A minibinder against an anti-sigma factor antagonist

The surface this binder covers has two parts. One is a stretch of loop, where acidic side chains surround a phenylalanine. The other is helical, offering valines, a methionine and a leucine among several polar groups. The target is an anti-sigma factor antagonist from Actinomycetota, possibly one domain of it, and the binder has 75 residues.

Target sequence: MDPFDSGIPRPELHIERDGAAGGVTRLAVAGEVDMTTGEQFERTLIGTLDEPGVTRLLLDMAPLRFIDSNGVAVLVKARRTADEHGIAFGLVNARGVVRSVLEMLGVYEMLAAERGR

Starting binder sequence: MSEKRRREREEYISILVRLARSYYAFARENGLIPPDADEMDALREIARMFAEKLGPGGFDLEEVIDDVMERLRRQ

Folding the sequences together gives this model.
Amino acid sequence: MDPFDSGIPRPELHIERDGAAGGVTRLAVAGEVDMTTGEQFERTLIGTLDEPGVTRLLLDMAPLRFIDSNGVAVLVKARRTADEHGIAFGLVNARGVVRSVLEMLGVYEMLAAERGR
Amino acid sequence: MSEKRRREREEYISILVRLARSYYAFARENGLIPPDADEMDALREIARMFAEKLGPGGFDLEEVIDDVMERLRRQ
Repeated sequence: MDPFDSGIPRPELHIERDGAAGGVTRLAVAGEVDMTTGEQFERTLIGTLDEPGVTRLLLDMAPLRFIDSNGVAVLVKARRTADEHGIAFGLVNARGVVRSVLEMLGVYEMLAAERGR
Repeated sequence: MSEKRRREREEYISILVRLARSYYAFARENGLIPPDADEMDALREIARMFAEKLGPGGFDLEEVIDDVMERLRRQ
């Protein structure tokens, strides 16, 4: 039973920590990132990068259905912030519309955790 | 066209509208669009770029883009 269905509307963006061990934090990003959810996205990513002990932040994009230019700007800012903190930052499982947008805006290779194709 | 197919087409058009509007605003703010460019012409080009990248999904591309532009004119 997904706790998100228990009286809280499934929002445009939901982010859940689905793993944290040895300084590696994994966040599952679900729903949509646009102008209305971009501040939430940014607060979550930057807040996580500011946690003590974080050495790697990995975003699982599989549950994300949509991202626009606002969301990509947040990802780029998060990557820059991670670099400043010495934290490895990347994403996995981008597909469909989300992957296409990242590729078209020229940031997919920079952000993909497994590098390459 | 079946009801399922009609919903898929509407979703595809909605995605293109959202992407074109967002990218246009971003590109305008960052000086990526010539200052003398017509807004609707730029939006059409952007929508076409996204449609080509996403793939037409078995829909007629020109018909889809026309519908995207109609939606953008109303909004």

The binder's first helix carries Ile15, Arg18, Leu19, Ser22, Tyr23 and Phe26 to the interface, and its second carries Met49, Phe50, Lys53 and Leu54. Every edit below is to the binder, and each mutant is built on the best design so far and compared with it. All structures and effects come from computation, not experiment.

We begin with serine in place of Asp36, alanine in place of Lys53, methionine in place of Leu54 and valine in place of Ile65. Lys53 lies against target Ser100 and forms a salt bridge with Glu103, Leu54 touches target Val97, and the other two make no lasting contact. Think of this set as a predicted downgrade to binding. The mutant cannot be placed reliably on the target. Losing the lysine's reach and charge may matter, but four edits share the result.

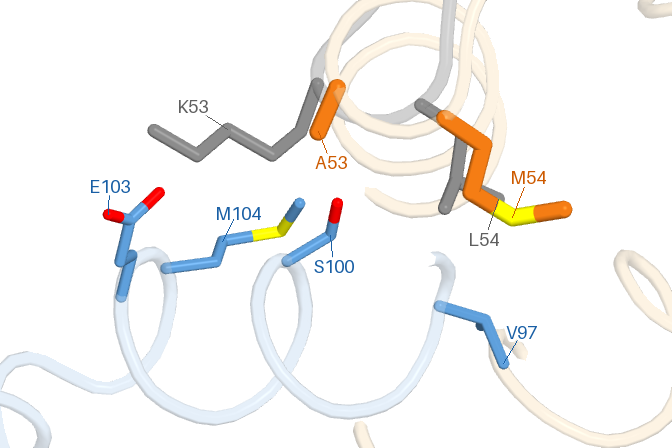
Alanine at 53 and methionine at 54 near target Val97, Ser100, Glu103 and Met104, with old side chains gray, new ones orange and target residues blue. These views use one predicted model apiece and draw its polar contacts as dashes; a bond that most other predictions lack is treated as absent in the text.

Next, glycine goes in place of Ile15, which touches target Val97, and tyrosine in place of Lys53, the partner of Glu103. This mutant is predicted to bind less avidly than the starting design. Its position on the target is uncertain. Glycine tends to loosen a helix and tyrosine cannot form a salt bridge, so either could contribute.

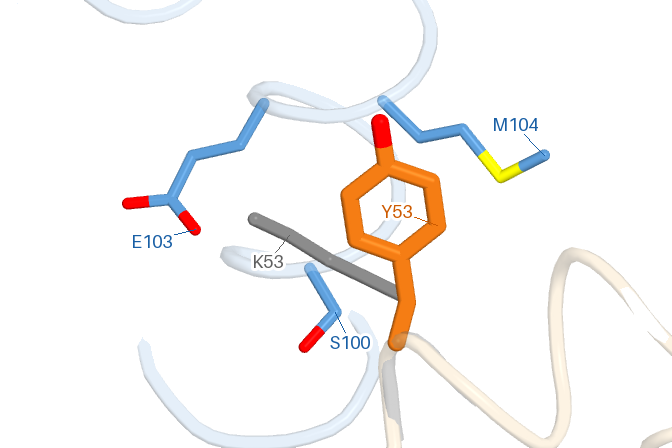
Tyrosine at 53, overlaid on the earlier pose, with target Ser100, Glu103 and Met104.

Now put tyrosine in place of Ser22 and tryptophan in place of Tyr23. The serine hydrogen-bonds to target Asp68 and the backbone of Ser69, while Tyr23 rests on target Leu105. One would expect weaker binding. No dependable complex emerges, perhaps because a ring fits poorly where a small hydroxyl group sits close to the target's backbone.

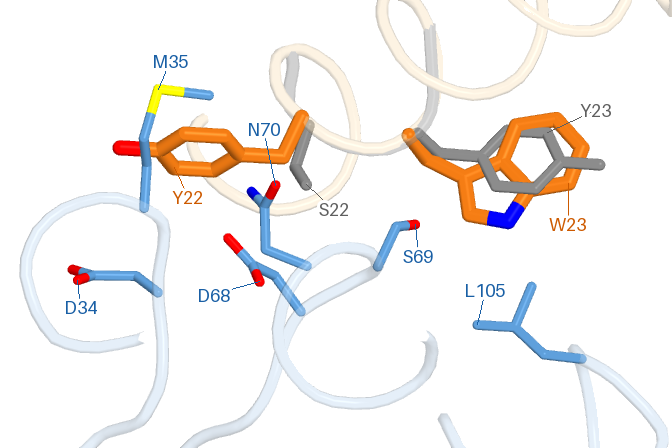
Tyrosine at 22 and tryptophan at 23, overlaid on the earlier pose, near target Asp68, Ser69 and Leu105.

Another mutant has leucine in place of Ser22, the partner of target Asp68, and glycine in place of Leu54, the neighbor of Val97. Count this as a downgrade to predicted binding. The docking is unreliable. Leucine has no hydroxyl and glycine no side chain, so both helices plausibly lose a hold.

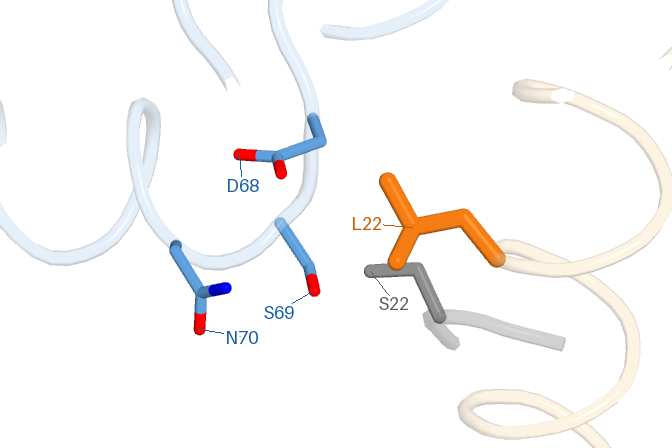
Leucine at 22 beside target Asp68, Ser69 and Asn70.

Consider tyrosine in place of Phe50, which lies on target Met104, with methionine in place of Leu54, which lies on Val97. The mutant is predicted to bind far more avidly and becomes the best design so far. Tyr50 reaches both Val101 and Met104, while Met54 brushes Val97 and Ser100. A ring and a flexible chain may together fit this mostly nonpolar patch better, though their shares cannot be separated.

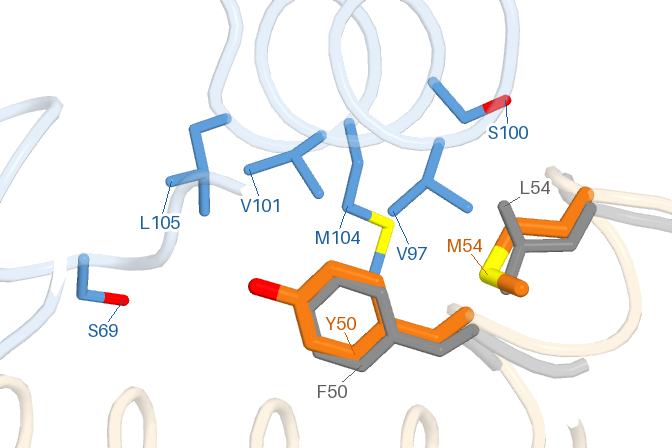
Tyrosine at 50 and methionine at 54 near target Val97, Ser100, Val101 and Met104.

With Tyr50 and Met54 carried forward, we put glutamate in place of both Ser22 and Tyr23, glutamine in place of Met49 and phenylalanine in place of Lys53. The old residues touch, respectively, target Asp68 and Ser69, Leu105, Met104, and Ser100 and Glu103, though the lysine no longer forms its salt bridge. One would expect much weaker binding. No clear arrangement is found, and repulsion between the new glutamates and the acidic loop is one possible cause.

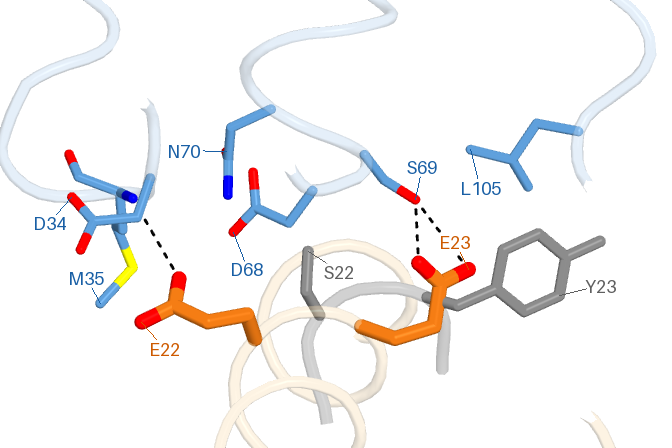
Glutamates at 22 and 23 near target Asp34, Asp68, Ser69 and Leu105.

Try lysine in place of Ser22, by target Asp68, and valine in place of Tyr50, on Val101 and Met104. Think of these as a large predicted downgrade. The mutant has no well-defined position. Lysine complements the loop's charge but may be too long for the serine's site, and valine has much less reach than tyrosine.

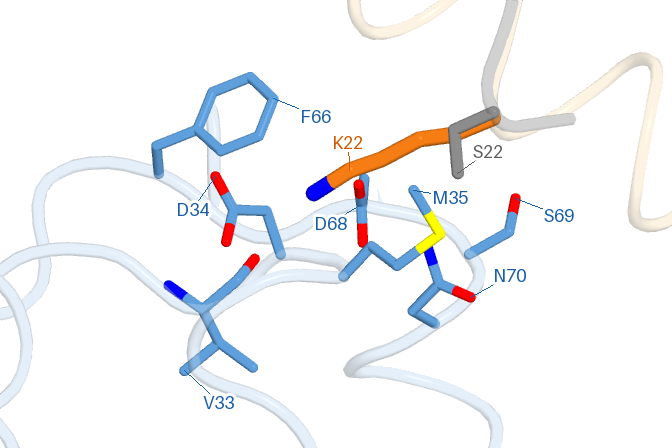
Lysine at 22, overlaid on the earlier pose, near target Asp34, Phe66 and Asp68.

Here methionine goes in place of Phe26, which rests on target Ser69, and alanine in place of Lys53, which rests on Ser100 and Glu103. This mutant is expected to bind far less avidly than the best design so far. Its placement is doubtful, as with every replacement of Lys53 we have seen, which suggests that the long side chain is useful even without its salt bridge.

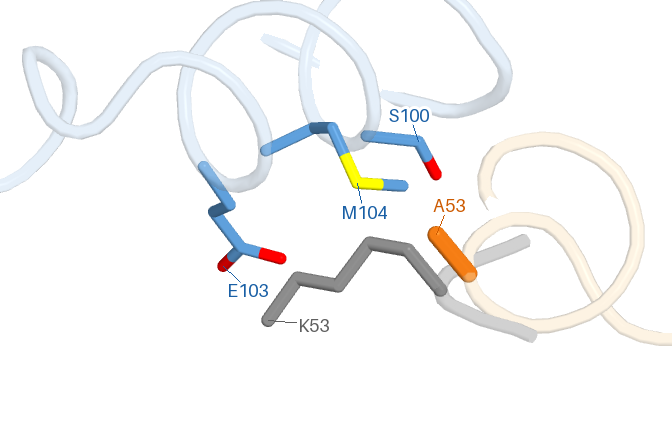
Alanine at 53 facing target Ser100, Glu103 and Met104.

Take alanine in place of Ser22, the partner of target Asp68, and methionine in place of Tyr23, which covers Leu105. One would expect a far looser hold. No trustworthy complex forms in the model. Alanine is small, so crowding cannot explain every result at 22; the missing hydroxyl is a common thread, although position 23 also changes here.

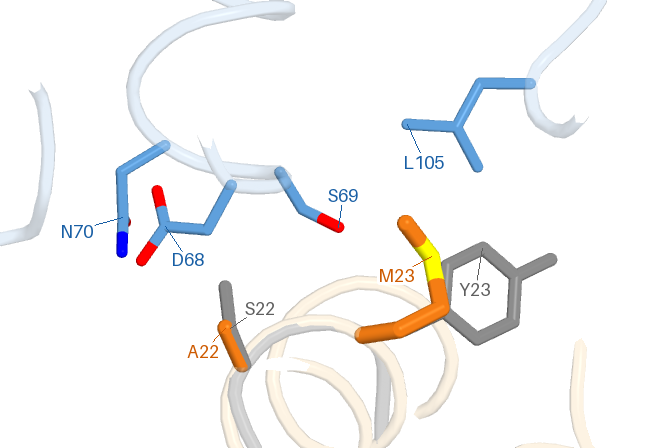
Alanine at 22 and methionine at 23, overlaid on the earlier pose, near target Asp68, Ser69 and Leu105.

Now phenylalanine goes in place of Tyr23, on target Leu105, and valine in place of Phe26, on Ser69. Regard the pair as a large downgrade to computed binding. The binder's position is unresolved. Valine is short and a poor helix former, and position 23 loses a polar group, but the contacts do not tell us which matters.

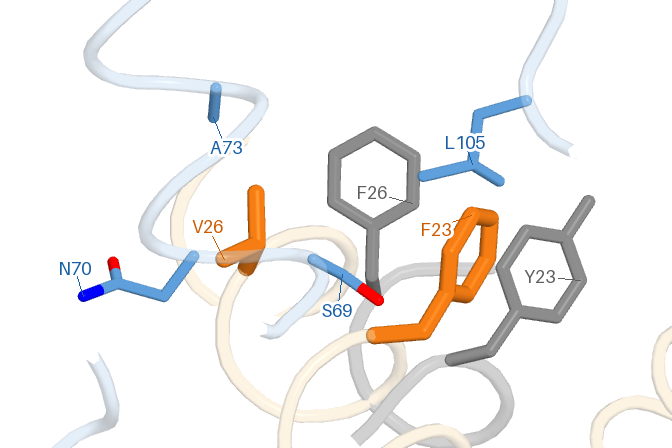
Phenylalanine at 23 and valine at 26 near target Ser69, Ala73 and Leu105.

Next comes glutamine in place of Arg18 and histidine in place of Met54. The arginine forms salt bridges with target Glu32 and Asp34 and lies on Phe66; the methionine grazes Val97 and Ser100. The mutant is predicted to bind much less avidly. It docks without any certainty, probably in part because neutral glutamine cannot balance two carboxylates.

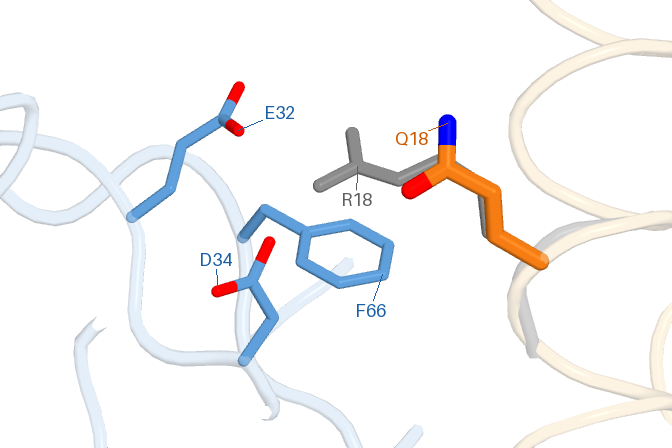
Glutamine at 18, overlaid on the earlier pose, with target Glu32, Asp34 and Phe66.

We then combine valine in place of Ile15, tryptophan in place of Arg18, aspartate in place of Leu19 and valine in place of Ile46. Ile15 meets target Val97, Arg18 holds the acidic pair, Leu19 sits against Phe66, Asp68 and Val101, and Ile46 skims Met104. One would expect much weaker binding. No reliable placement results. Removing a positive charge while adding a negative one beside Asp68 probably suits this surface badly.

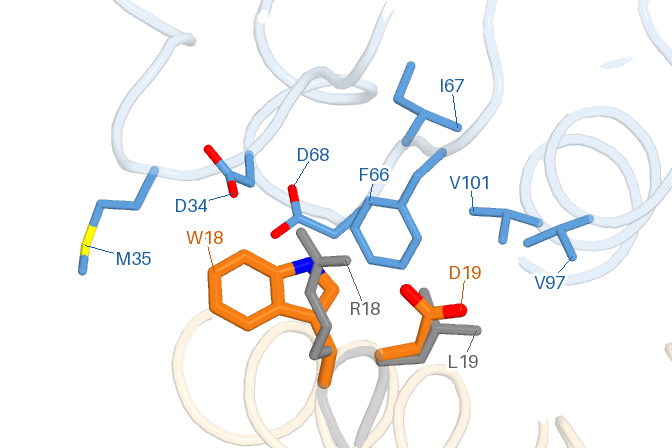
Tryptophan at 18 and aspartate at 19, overlaid on the earlier pose, near target Asp34, Phe66, Asp68 and Val101.

Suppose asparagine goes in place of Ile15, on target Val97, and phenylalanine in place of Tyr50, on Val101 and Met104. Think of this as neutral for predicted binding; the edits are not kept. Asn15 lies against Phe66 instead, and Phe50 keeps both of the tyrosine's contacts. The ring at 50 thus seems to matter more than its hydroxyl, unless the two edits offset each other.

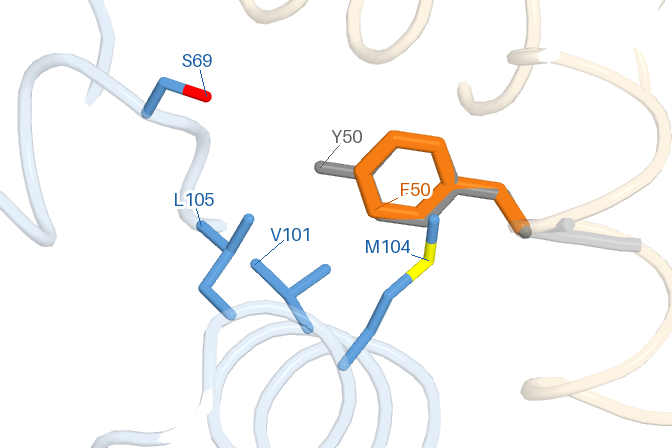
Phenylalanine at 50 near target Val101, Met104 and Leu105.

Now put glutamine in place of Phe26, on target Ser69, and glutamate in place of Met49, on Met104. This mutant is expected to bind far less avidly than the best design so far. Its orientation is uncertain. Two nonpolar contacts turn polar at once, which may be costly, but neither edit is tested alone.

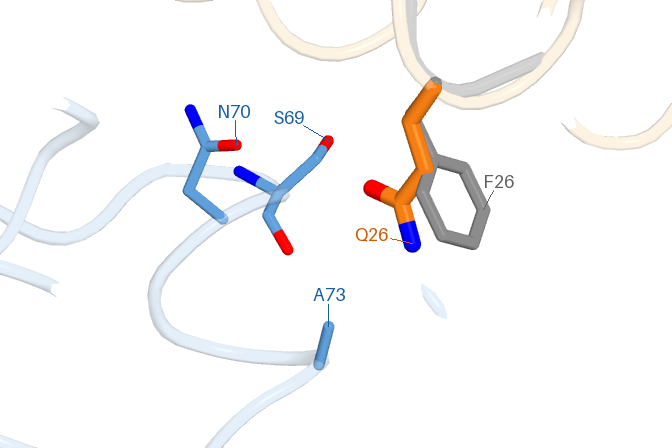
Glutamine at 26, overlaid on the earlier pose, with target Ser69, Asn70 and Ala73.

Consider histidine in place of Tyr23, on target Leu105, and tryptophan in place of Phe26, on Ser69. One would expect tighter binding, and this becomes the best design so far. His23 lightly touches Ser69, Met104 and Leu105, Trp26 spans Ser69 and Leu105, and the backbone of binder Ser22 gains a hydrogen bond to Ser69. The smaller ring may make room for the larger one and let the helix settle closer.

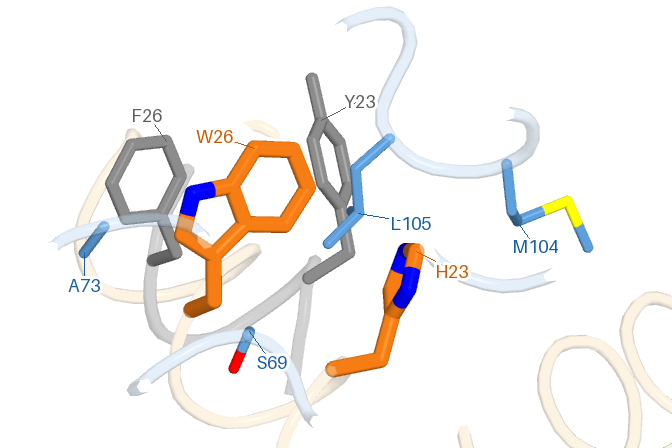
Histidine at 23 and tryptophan at 26 near target Ser69, Met104 and Leu105.

On that design we put histidine in place of Ile15, methionine in place of Trp26, asparagine in place of Ala27 and glutamate in place of Met49. Ile15 touches target Val97, Trp26 touches Ser69 and Leu105, Met49 touches Met104, and Ala27 has no steady partner. Think of the set as a predicted upgrade, and all four edits are kept. His15 shifts to Phe66, Met26 keeps Ser69, Glu49 still lies on Met104, and Asn27 makes no lasting contact. Histidine against an aromatic ring may help, but the contacts do not fully explain the gain. Met26 and Glu49 each appear in an earlier mutant with weaker predicted binding, so their context seems to matter.

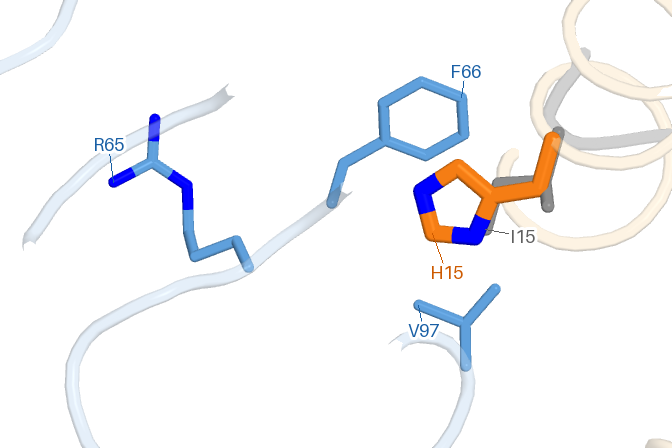
Histidine at 15 near target Arg65, Phe66 and Val97.

Now take isoleucine in place of His23, histidine in place of Met26, isoleucine in place of Tyr50 and asparagine in place of Met54. His23 grazes target Ser69, Met104 and Leu105, Met26 meets Ser69, Tyr50 covers Val101 and Met104, and Met54 rests on Val97 and Ser100. The mutant is predicted to bind far less avidly. Ile23 only skims Met104 and Ile50 loses Val101, although His26 adds Leu105 and Asn54 touches Gly96 and Val97, hydrogen-bonding to the latter's backbone. The new contacts apparently fail to repay the lost packing.

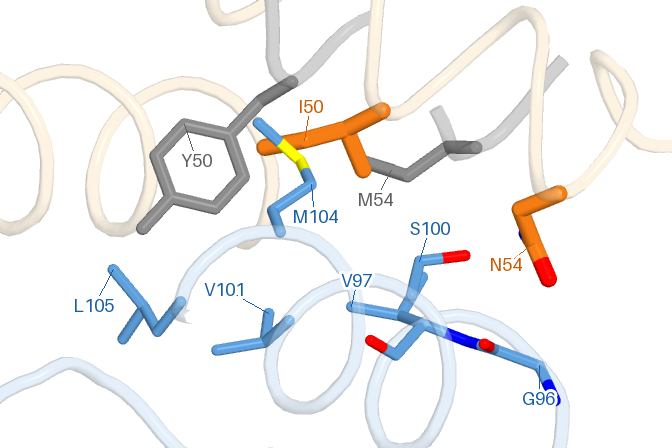
Isoleucine at 50 and asparagine at 54 near target Gly96, Val97, Val101 and Met104.

The best design overall therefore carries His15, His23, Met26, Asn27, Glu49, Tyr50 and Met54. Its interface is modelled with confidence, and it is predicted to bind far better than the starting design.

Final binder sequence: MSEKRRREREEYISHLVRLARSHYAMNRENGLIPPDADEMDALREIAREYAEKMGPGGFDLEEVIDDVMERLRRQ

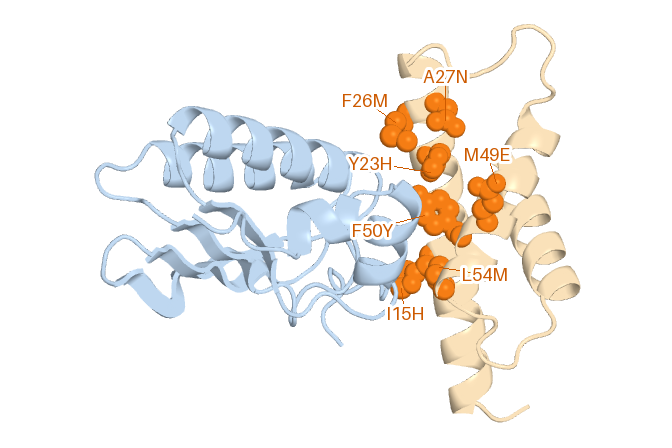
The final complex, with the target pale blue, the binder pale orange and side chains that differ from the start as orange spheres.

What does this target want? Since edits always come in groups, each preference is an inference. At the loop, the predictions favor arginine at binder position 18 for target Glu32 and Asp34, a nonpolar leucine at 19 against Phe66 and Val101, and a small hydroxyl at 22, where serine ends up hydrogen-bonding to Asp68, Ser69 and Asn70. Position 15 accepts histidine or asparagine against Phe66. Positions 23 and 26 are best chosen together, with histidine beside tryptophan or methionine.

Over the target's helix from Val97 to Leu105, the predictions favor an aromatic ring at binder position 50, lysine at 53 and methionine at 54, with either methionine or glutamate at 49 lying on Met104. They argue against replacing Arg18, Ser22 or Lys53, bringing negative charge close to the acidic loop, putting glycine in the contact helices, and trading the ring at 50 for a short branched side chain.